Biochemist: How does a nanobody hold a largely helical surface where aromatic side chains lie among charges of both signs? It has to cover the greasy parts without stranding charged groups away from water. The target is a bacterial TIR domain-containing protein.

Target sequence: MARVFISFAMEDRNLRDFLVGQKRNARTQIDFTDYSVKEPWSSSWKTNCRQRIKSCRGMIGIVTPNTPKADGQLWELKCAIEEGVPLMLIHGYSAPERKLATLPSVISGRQVNLWTEDNVVSFLNRLG

Starting nanobody: DVQLVESGGGLVQAGGSLRLSCAASGFTISPEVMYWGRQAPGKGREWVSGINGDGSLTYYASSVKGRFTISRDNAKNTLYLQMNNLKPEDTALYYCATLRYRSDYSIDGEYYWGQGTQVTVSS

Co-folded model of the target and the binder:
Amino acid sequence: MARVFISFAMEDRNLRDFLVGQKRNARTQIDFTDYSVKEPWSSSWKTNCRQRIKSCRGMIGIVTPNTPKADGQLWELKCAIEEGVPLMLIHGYSAPERKLATLPSVISGRQVNLWTEDNVVSFLNRLG
Amino acid sequence: DVQLVESGGGLVQAGGSLRLSCAASGFTISPEVMYWGRQAPGKGREWVSGINGDGSLTYYASSVKGRFTISRDNAKNTLYLQMNNLKPEDTALYYCATLRYRSDYSIDGEYYWGQGTQVTVSS
Repeated sequence: MARVFISFAMEDRNLRDFLVGQKRNARTQIDFTDYSVKEPWSSSWKTNCRQRIKSCRGMIGIVTPNTPKADGQLWELKCAIEEGVPLMLIHGYSAPERKLATLPSVISGRQVNLWTEDNVVSFLNRLG
Repeated sequence: DVQLVESGGGLVQAGGSLRLSCAASGFTISPEVMYWGRQAPGKGREWVSGINGDGSLTYYASSVKGRFTISRDNAKNTLYLQMNNLKPEDTALYYCATLRYRSDYSIDGEYYWGQGTQVTVSS
């Protein structure tokens, strides 16, 4: 059973819920662990979160204009990259004016994919 | 107060079409993800379709994909479900829904459901 970490800014929590609903109709089962930033940063939080990210087969990062201000999300993305966890980034919105124009440094140079059922399902299938 | 009112249900022959509406009041649907669900007699509620705030992303249960189309008109604060090629197994009480969060810091929302509109498909 593939465990996937969904990384998102707290302001985008409804998009996380939408992604979960979208995946219910695929044959893949998603074990969803939410580590969105709601609490003050601490060393114990980061340690626990890193261990959970390491146990996942992949991460999906939802990128919106909220992402640059979401320190917890940015830390999660950096953690997945550092730990070598497969990472797919998707735009939270398809409209050009709602896409993030400048990527945060932690993901600069990475492809942010259109959020389509095919792209998401293809990524999940590659995880196994 | 927040209210979701479904309409457009009825009796229809198999193969027919219906268009359901969900009028929202007490909040603006524009930024919110909206859903359709249904509950057949003697069964639990199941998800039918979802649509994001600007309508650019949609999903469907496999049993309705290709036959049902979700849409929204944010200016009218209304959600729609176009149901084509209806089958007897589509017979159910159809509800629209949205997530409501108790605070800006809550990660788990609770679904707020309308009262539902009955769709009955005769064979």

Structural biologist: Every structure and binding outcome here is a prediction, with no experiment behind it. Numbering runs sequentially along each chain, without an antibody scheme. All swaps are in the nanobody, and each round is compared with the parent, the best design so far.

Biochemist: Do tyrosine in place of Ser56, arginine in place of Asp104 and tryptophan in place of Tyr105 strengthen predicted binding?

Structural biologist: Yes, predicted binding strengthens, and this becomes the parent. In CDR3, Asp104 only grazes target Met10 and Arg13, whereas Arg104 makes a backbone hydrogen bond to Arg13. Position 105 stays marginal. In CDR2, position 56 loses its hydrogen bond to target Ser94, while Asp54 now rests against target Tyr93. No single swap can take the credit.

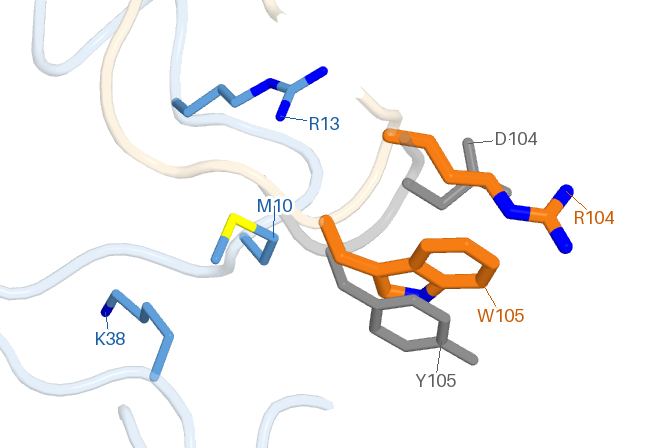
Arginine in place of Asp104 and tryptophan in place of Tyr105, with old side chains gray, new ones orange, and target Met10, Arg13 and Lys38 blue. Dashes in these pictures mark polar contacts in a single prediction; only those that persist from model to model count as bonds in the text.

Biochemist: Would threonine in place of Tyr59 hurt the modelled grip?

Structural biologist: Yes, it is predicted to weaken binding. This CDR2 tyrosine lies across target Phe18, Gly21, Gln22 and Asn25. Threonine keeps only Phe18 and Gln22, probably being too short to span that stretch of helix.

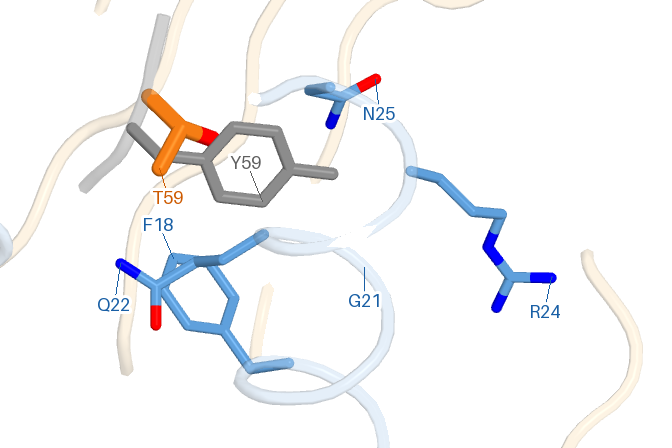
Threonine in place of Tyr59, beside target Phe18, Gly21, Gln22 and Asn25.

Biochemist: How would tryptophan in place of Tyr59 change predicted engagement?

Structural biologist: It weakens predicted engagement. Tryptophan keeps target Phe18, Gly21 and Gln22 but misses Asn25, and binder Asp54 leaves target Tyr93. Tyrosine's shape seems to matter more than bulk.

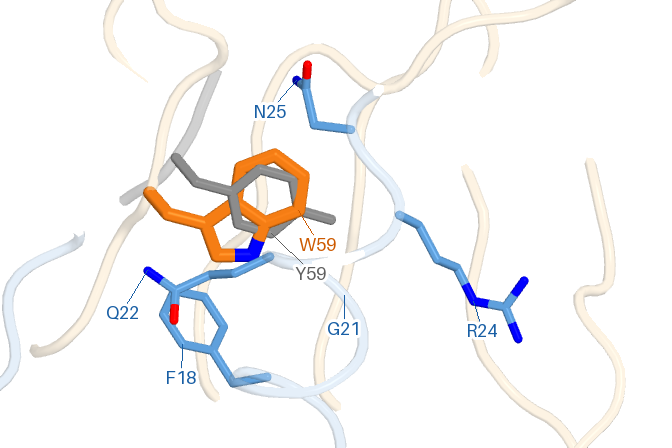
Tryptophan in place of Tyr59, beside target Phe18, Gly21, Gln22 and Asn25.

Biochemist: Do leucine in place of Tyr35, arginine in place of Thr58 and aspartate in place of Tyr111 strengthen computed binding?

Structural biologist: No, computed binding gets far weaker, with no reliable placement of the nanobody. The original residues, one in each CDR, touch lightly around target Asp17, Phe18 and Arg24. Such faint contacts don't explain the loss.

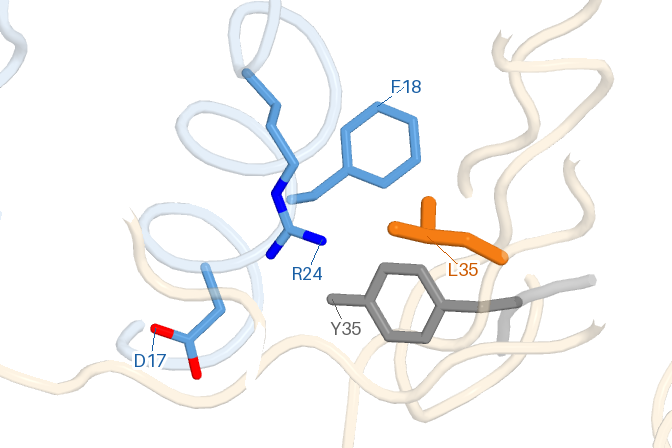
Leucine in place of Tyr35, near target Asp17, Phe18 and Arg24.

Biochemist: Would methionine in place of Tyr101 and threonine in place of Ile107 hurt the predicted grip?

Structural biologist: Yes, severely, leaving the modelled complex uncertain. In the parent's CDR3, Tyr101 leans on target Arg13 and hydrogen-bonds to Asp17, while Ile107 nestles against target Phe8, Met10 and Lys38. Methionine lacks the hydroxyl and threonine offers less greasy surface, so either could contribute.

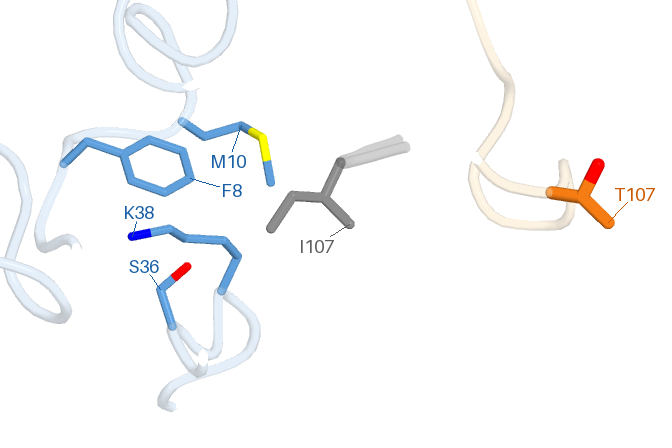
Threonine in place of Ile107, overlaid on the parent's pose near target Phe8, Met10 and Lys38.

Biochemist: How would lysine in place of Glu32 and serine in place of Tyr56 change modelled engagement?

Structural biologist: They strengthen it in the prediction, and both carry forward. Position 32 in CDR1 only brushes target Asn14 either way, and the restored Ser56 has no lasting contact. Binder Val33 trades target Asn14 for Asp17, while binder Asp54 and Leu99 leave target Tyr93 and Asp17, respectively. None of this clearly explains the gain.

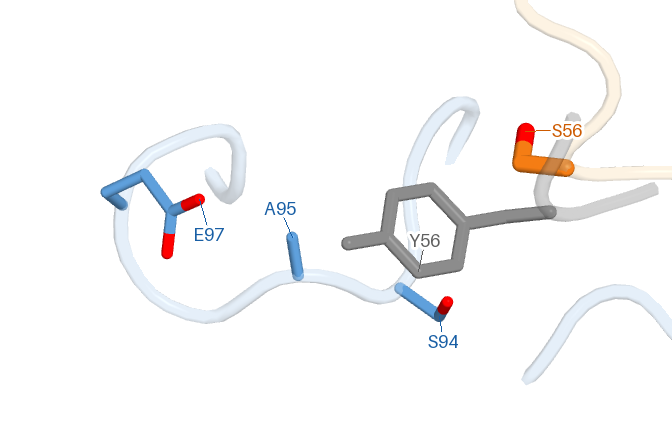
Serine in place of Tyr56, near target Ser94, Ala95 and Glu97.

Biochemist: Do isoleucine in place of Tyr59 and glutamate in place of Tyr111 strengthen predicted binding?

Structural biologist: No, predicted binding falls sharply, and no convincing arrangement emerges. In this parent both tyrosines hydrogen-bond to target Arg24, and Tyr59 still covers its helical patch. Glutamate could in principle pair with arginine, but apparently that cannot make up for losing both rings.

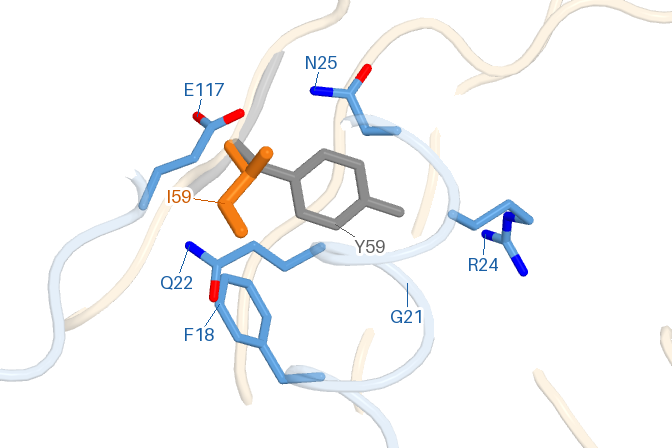
Isoleucine in place of Tyr59, overlaid on the parent's pose near target Phe18, Gln22 and Arg24.

Biochemist: Would asparagine in place of Ile107 hurt the computed grip?

Structural biologist: Yes, binding is expected to weaken greatly, with no dependable pose. Ile107 has no consistent target partner in this parent, so the contacts offer no explanation.

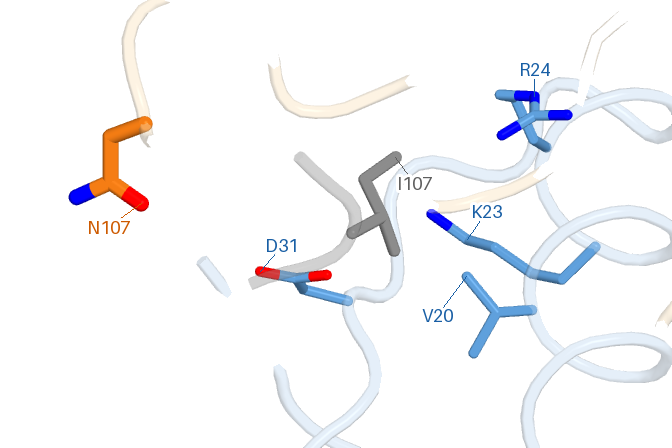
Asparagine in place of Ile107, overlaid on the parent's pose near target Val20, Lys23 and Asp31.

Biochemist: How would glycine in place of Trp105 change predicted engagement?

Structural biologist: It greatly weakens predicted engagement, and the docking becomes uncertain. Trp105 has no persistent target contact here, but replacing a large ring with flexible glycine may loosen CDR3.

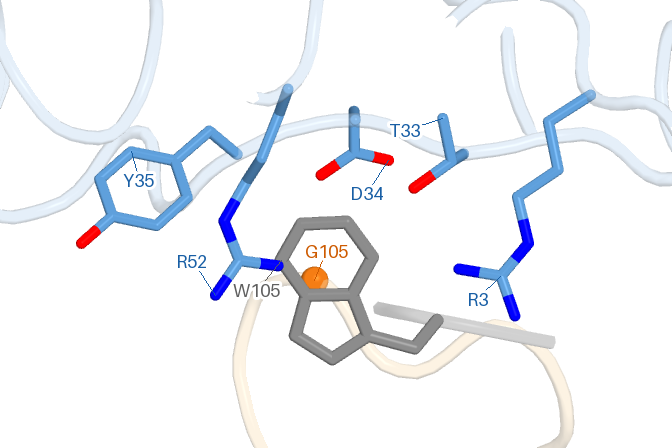
Glycine in place of Trp105, overlaid on the parent's pose near target Asp34, Tyr35 and Arg52.

Biochemist: Does methionine in place of Ile51 strengthen modelled binding?

Structural biologist: No, modelled binding gets much weaker, without a trustworthy complex. Ile51 only skims target Phe18, so its branched side chain may matter more for supporting CDR2.

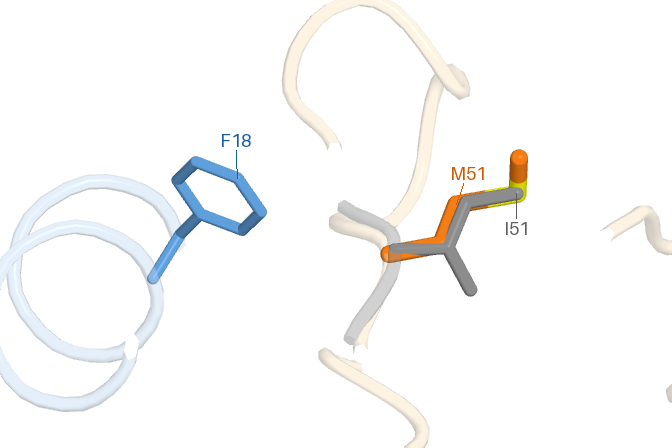
Methionine in place of Ile51, overlaid on the parent's pose near target Phe18.

Biochemist: Would glutamate in place of Arg102 hurt the predicted grip?

Structural biologist: Yes, badly, and the prediction finds no secure placement. Arg102 in CDR3 has no steady partner here. An acid might be repelled by nearby target Asp17, though target arginines lie close too, so that is tentative.

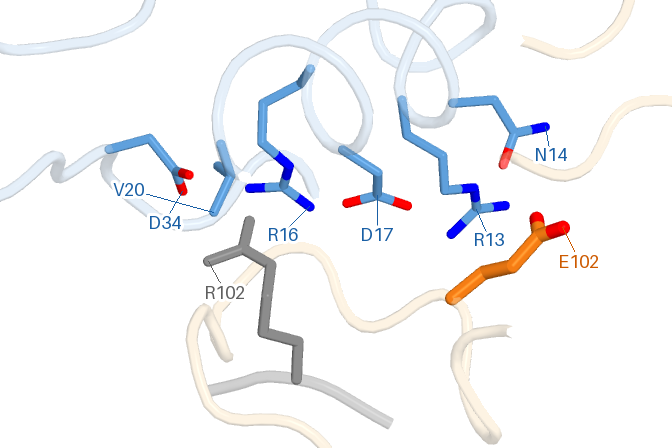
Glutamate in place of Arg102, overlaid on the parent's pose near target Arg13, Arg16 and Asp17.

Biochemist: How would glycine in place of Leu57, tyrosine in place of Arg102 and glycine in place of Trp105 change computed engagement?

Structural biologist: Computed engagement drops steeply, with the pose unresolved. Leu57 in CDR2 presses against target Phe18 and Trp115, which glycine has no side chain to reach. But Gly105 is damaging alone, so this round cannot establish the others' cost.

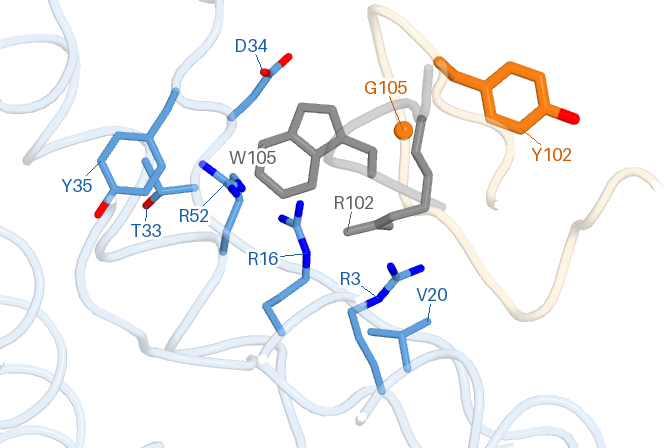
Glycine in place of Trp105 and tyrosine in place of Arg102, near target Arg16, Asp34 and Tyr35.

Biochemist: Do aspartates in place of Arg102 and Arg104 strengthen predicted binding?

Structural biologist: No, predicted binding is far weaker, with no credible docking. Neither arginine holds a consistent contact in this parent, though an acidic loop may sit poorly near target Asp17 and Asp34.

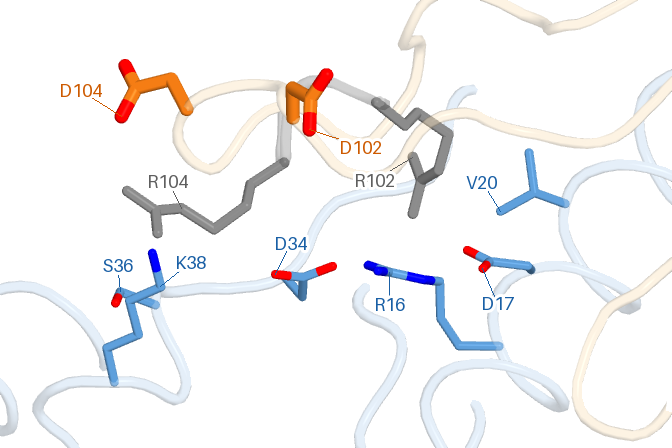
Aspartates in place of Arg102 and Arg104, overlaid on the parent's pose near target Arg16, Asp17 and Asp34.

Biochemist: Would isoleucines in place of Val33 and Leu57 hurt the modelled grip?

Structural biologist: Yes, modelled binding weakens greatly, and the placement is doubtful. Val33 in CDR1 fits against target Asp17 and Phe18, and Leu57 against target Phe18 and Trp115. Both positions stay hydrophobic, which suggests a problem of size or branching.

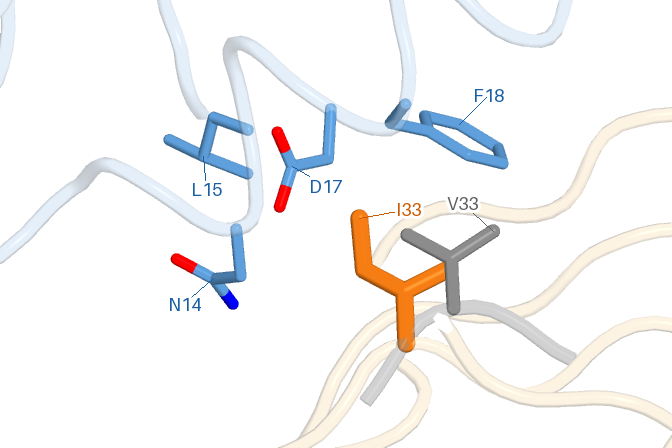
Isoleucine in place of Val33, near target Asn14, Asp17 and Phe18.

Biochemist: How would aspartate in place of Ile107 change predicted engagement?

Structural biologist: It strengthens predicted engagement, giving a new parent. Where isoleucine has no steady partner, aspartate forms a salt bridge with target Lys23, despite the like charge of target Asp31 nearby. Binder Leu99 also regains target Asp17. Since similarly sized asparagine fares poorly, the charge probably makes the difference.

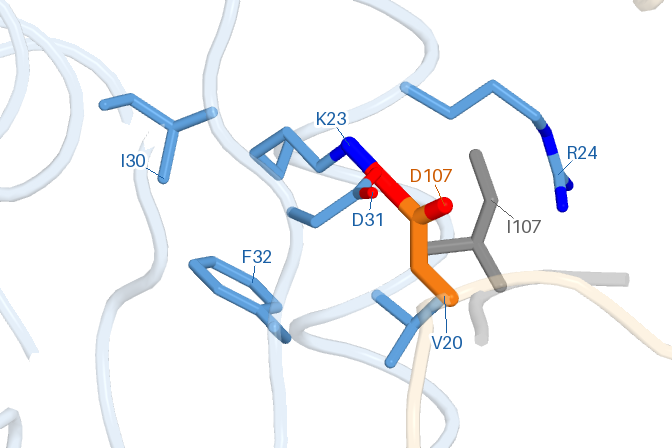
Aspartate in place of Ile107, near target Lys23, Arg24 and Asp31.

Biochemist: Does isoleucine in place of Val33, by itself, strengthen computed binding?

Structural biologist: No, computed binding gets far weaker, with no reliable pose. Isoleucine adds just one methylene, so the space against target Asp17 and Phe18 appears tight.

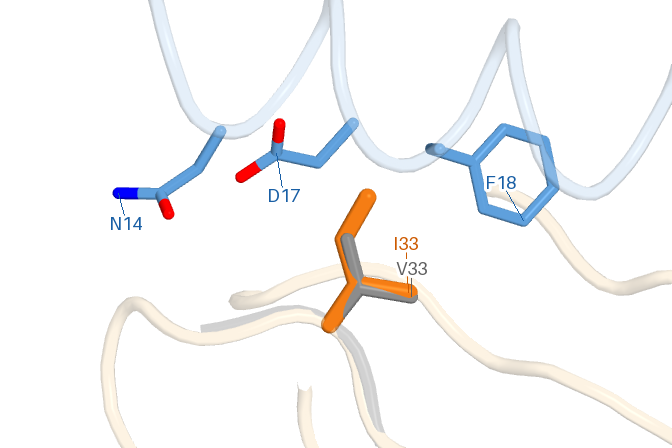
Isoleucine in place of Val33, overlaid on the parent's pose near target Asn14, Asp17 and Phe18.

Biochemist: Would leucine in place of Pro31 hurt the predicted grip?

Structural biologist: Yes, predicted binding weakens greatly, and the nanobody shifts. Pro31 makes a backbone hydrogen bond to target Asn14, whereas leucine keeps no stable contact. Proline's rigidity may hold CDR1 in position for that bond.

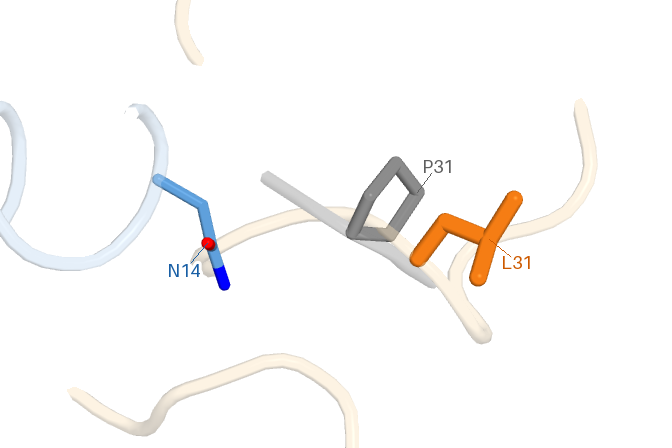
Leucine in place of Pro31, near target Asn14.

Biochemist: Which design ranks highest overall?

Structural biologist: The one carrying Lys32, Arg104, Trp105 and Asp107. Its predicted binding is far better than the start's, and its interface is confidently modelled.

Its sequence: DVQLVESGGGLVQAGGSLRLSCAASGFTISPKVMYWGRQAPGKGREWVSGINGDGSLTYYASSVKGRFTISRDNAKNTLYLQMNNLKPEDTALYYCATLRYRSRWSDDGEYYWGQGTQVTVSS

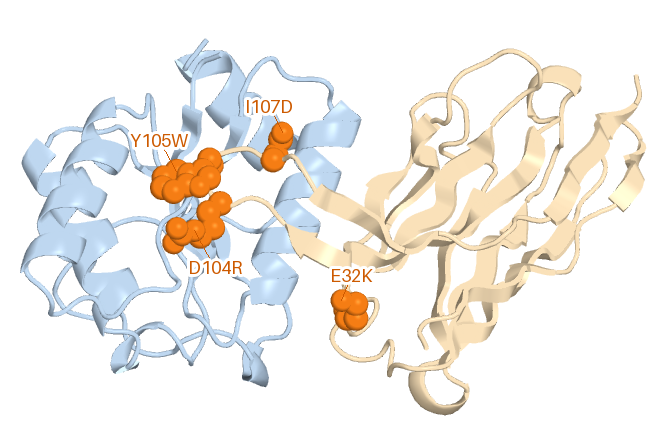
The whole final complex, with the target pale blue, the binder pale orange and side chains that differ from the start as orange spheres.

Biochemist: So what does this target want from a binder?

Structural biologist: The predictions favor closely fitted side chains around target Phe18: a small valine at binder position 33, leucine at 57 and tyrosine at 59. Target Arg24 takes hydrogen bonds from binder Tyr59 and Tyr111 and lies against framework Trp47. Proline suits position 31, and aspartate at 107 complements target Lys23.

They also favor keeping the CDR3 arginines and tryptophan. In the final model, binder Arg102 pairs with target Asp17 despite nearby target arginines, binder Arg104 bonds backbone to backbone with target Asp34, and binder Trp105 rests on target Tyr35 and Arg52.

They disfavor extra bulk at 33, replacing Tyr59, methionine at 51, acids at 102, glycine at 105 and asparagine at 107. Even a residue with little visible contact can be costly to change in these models.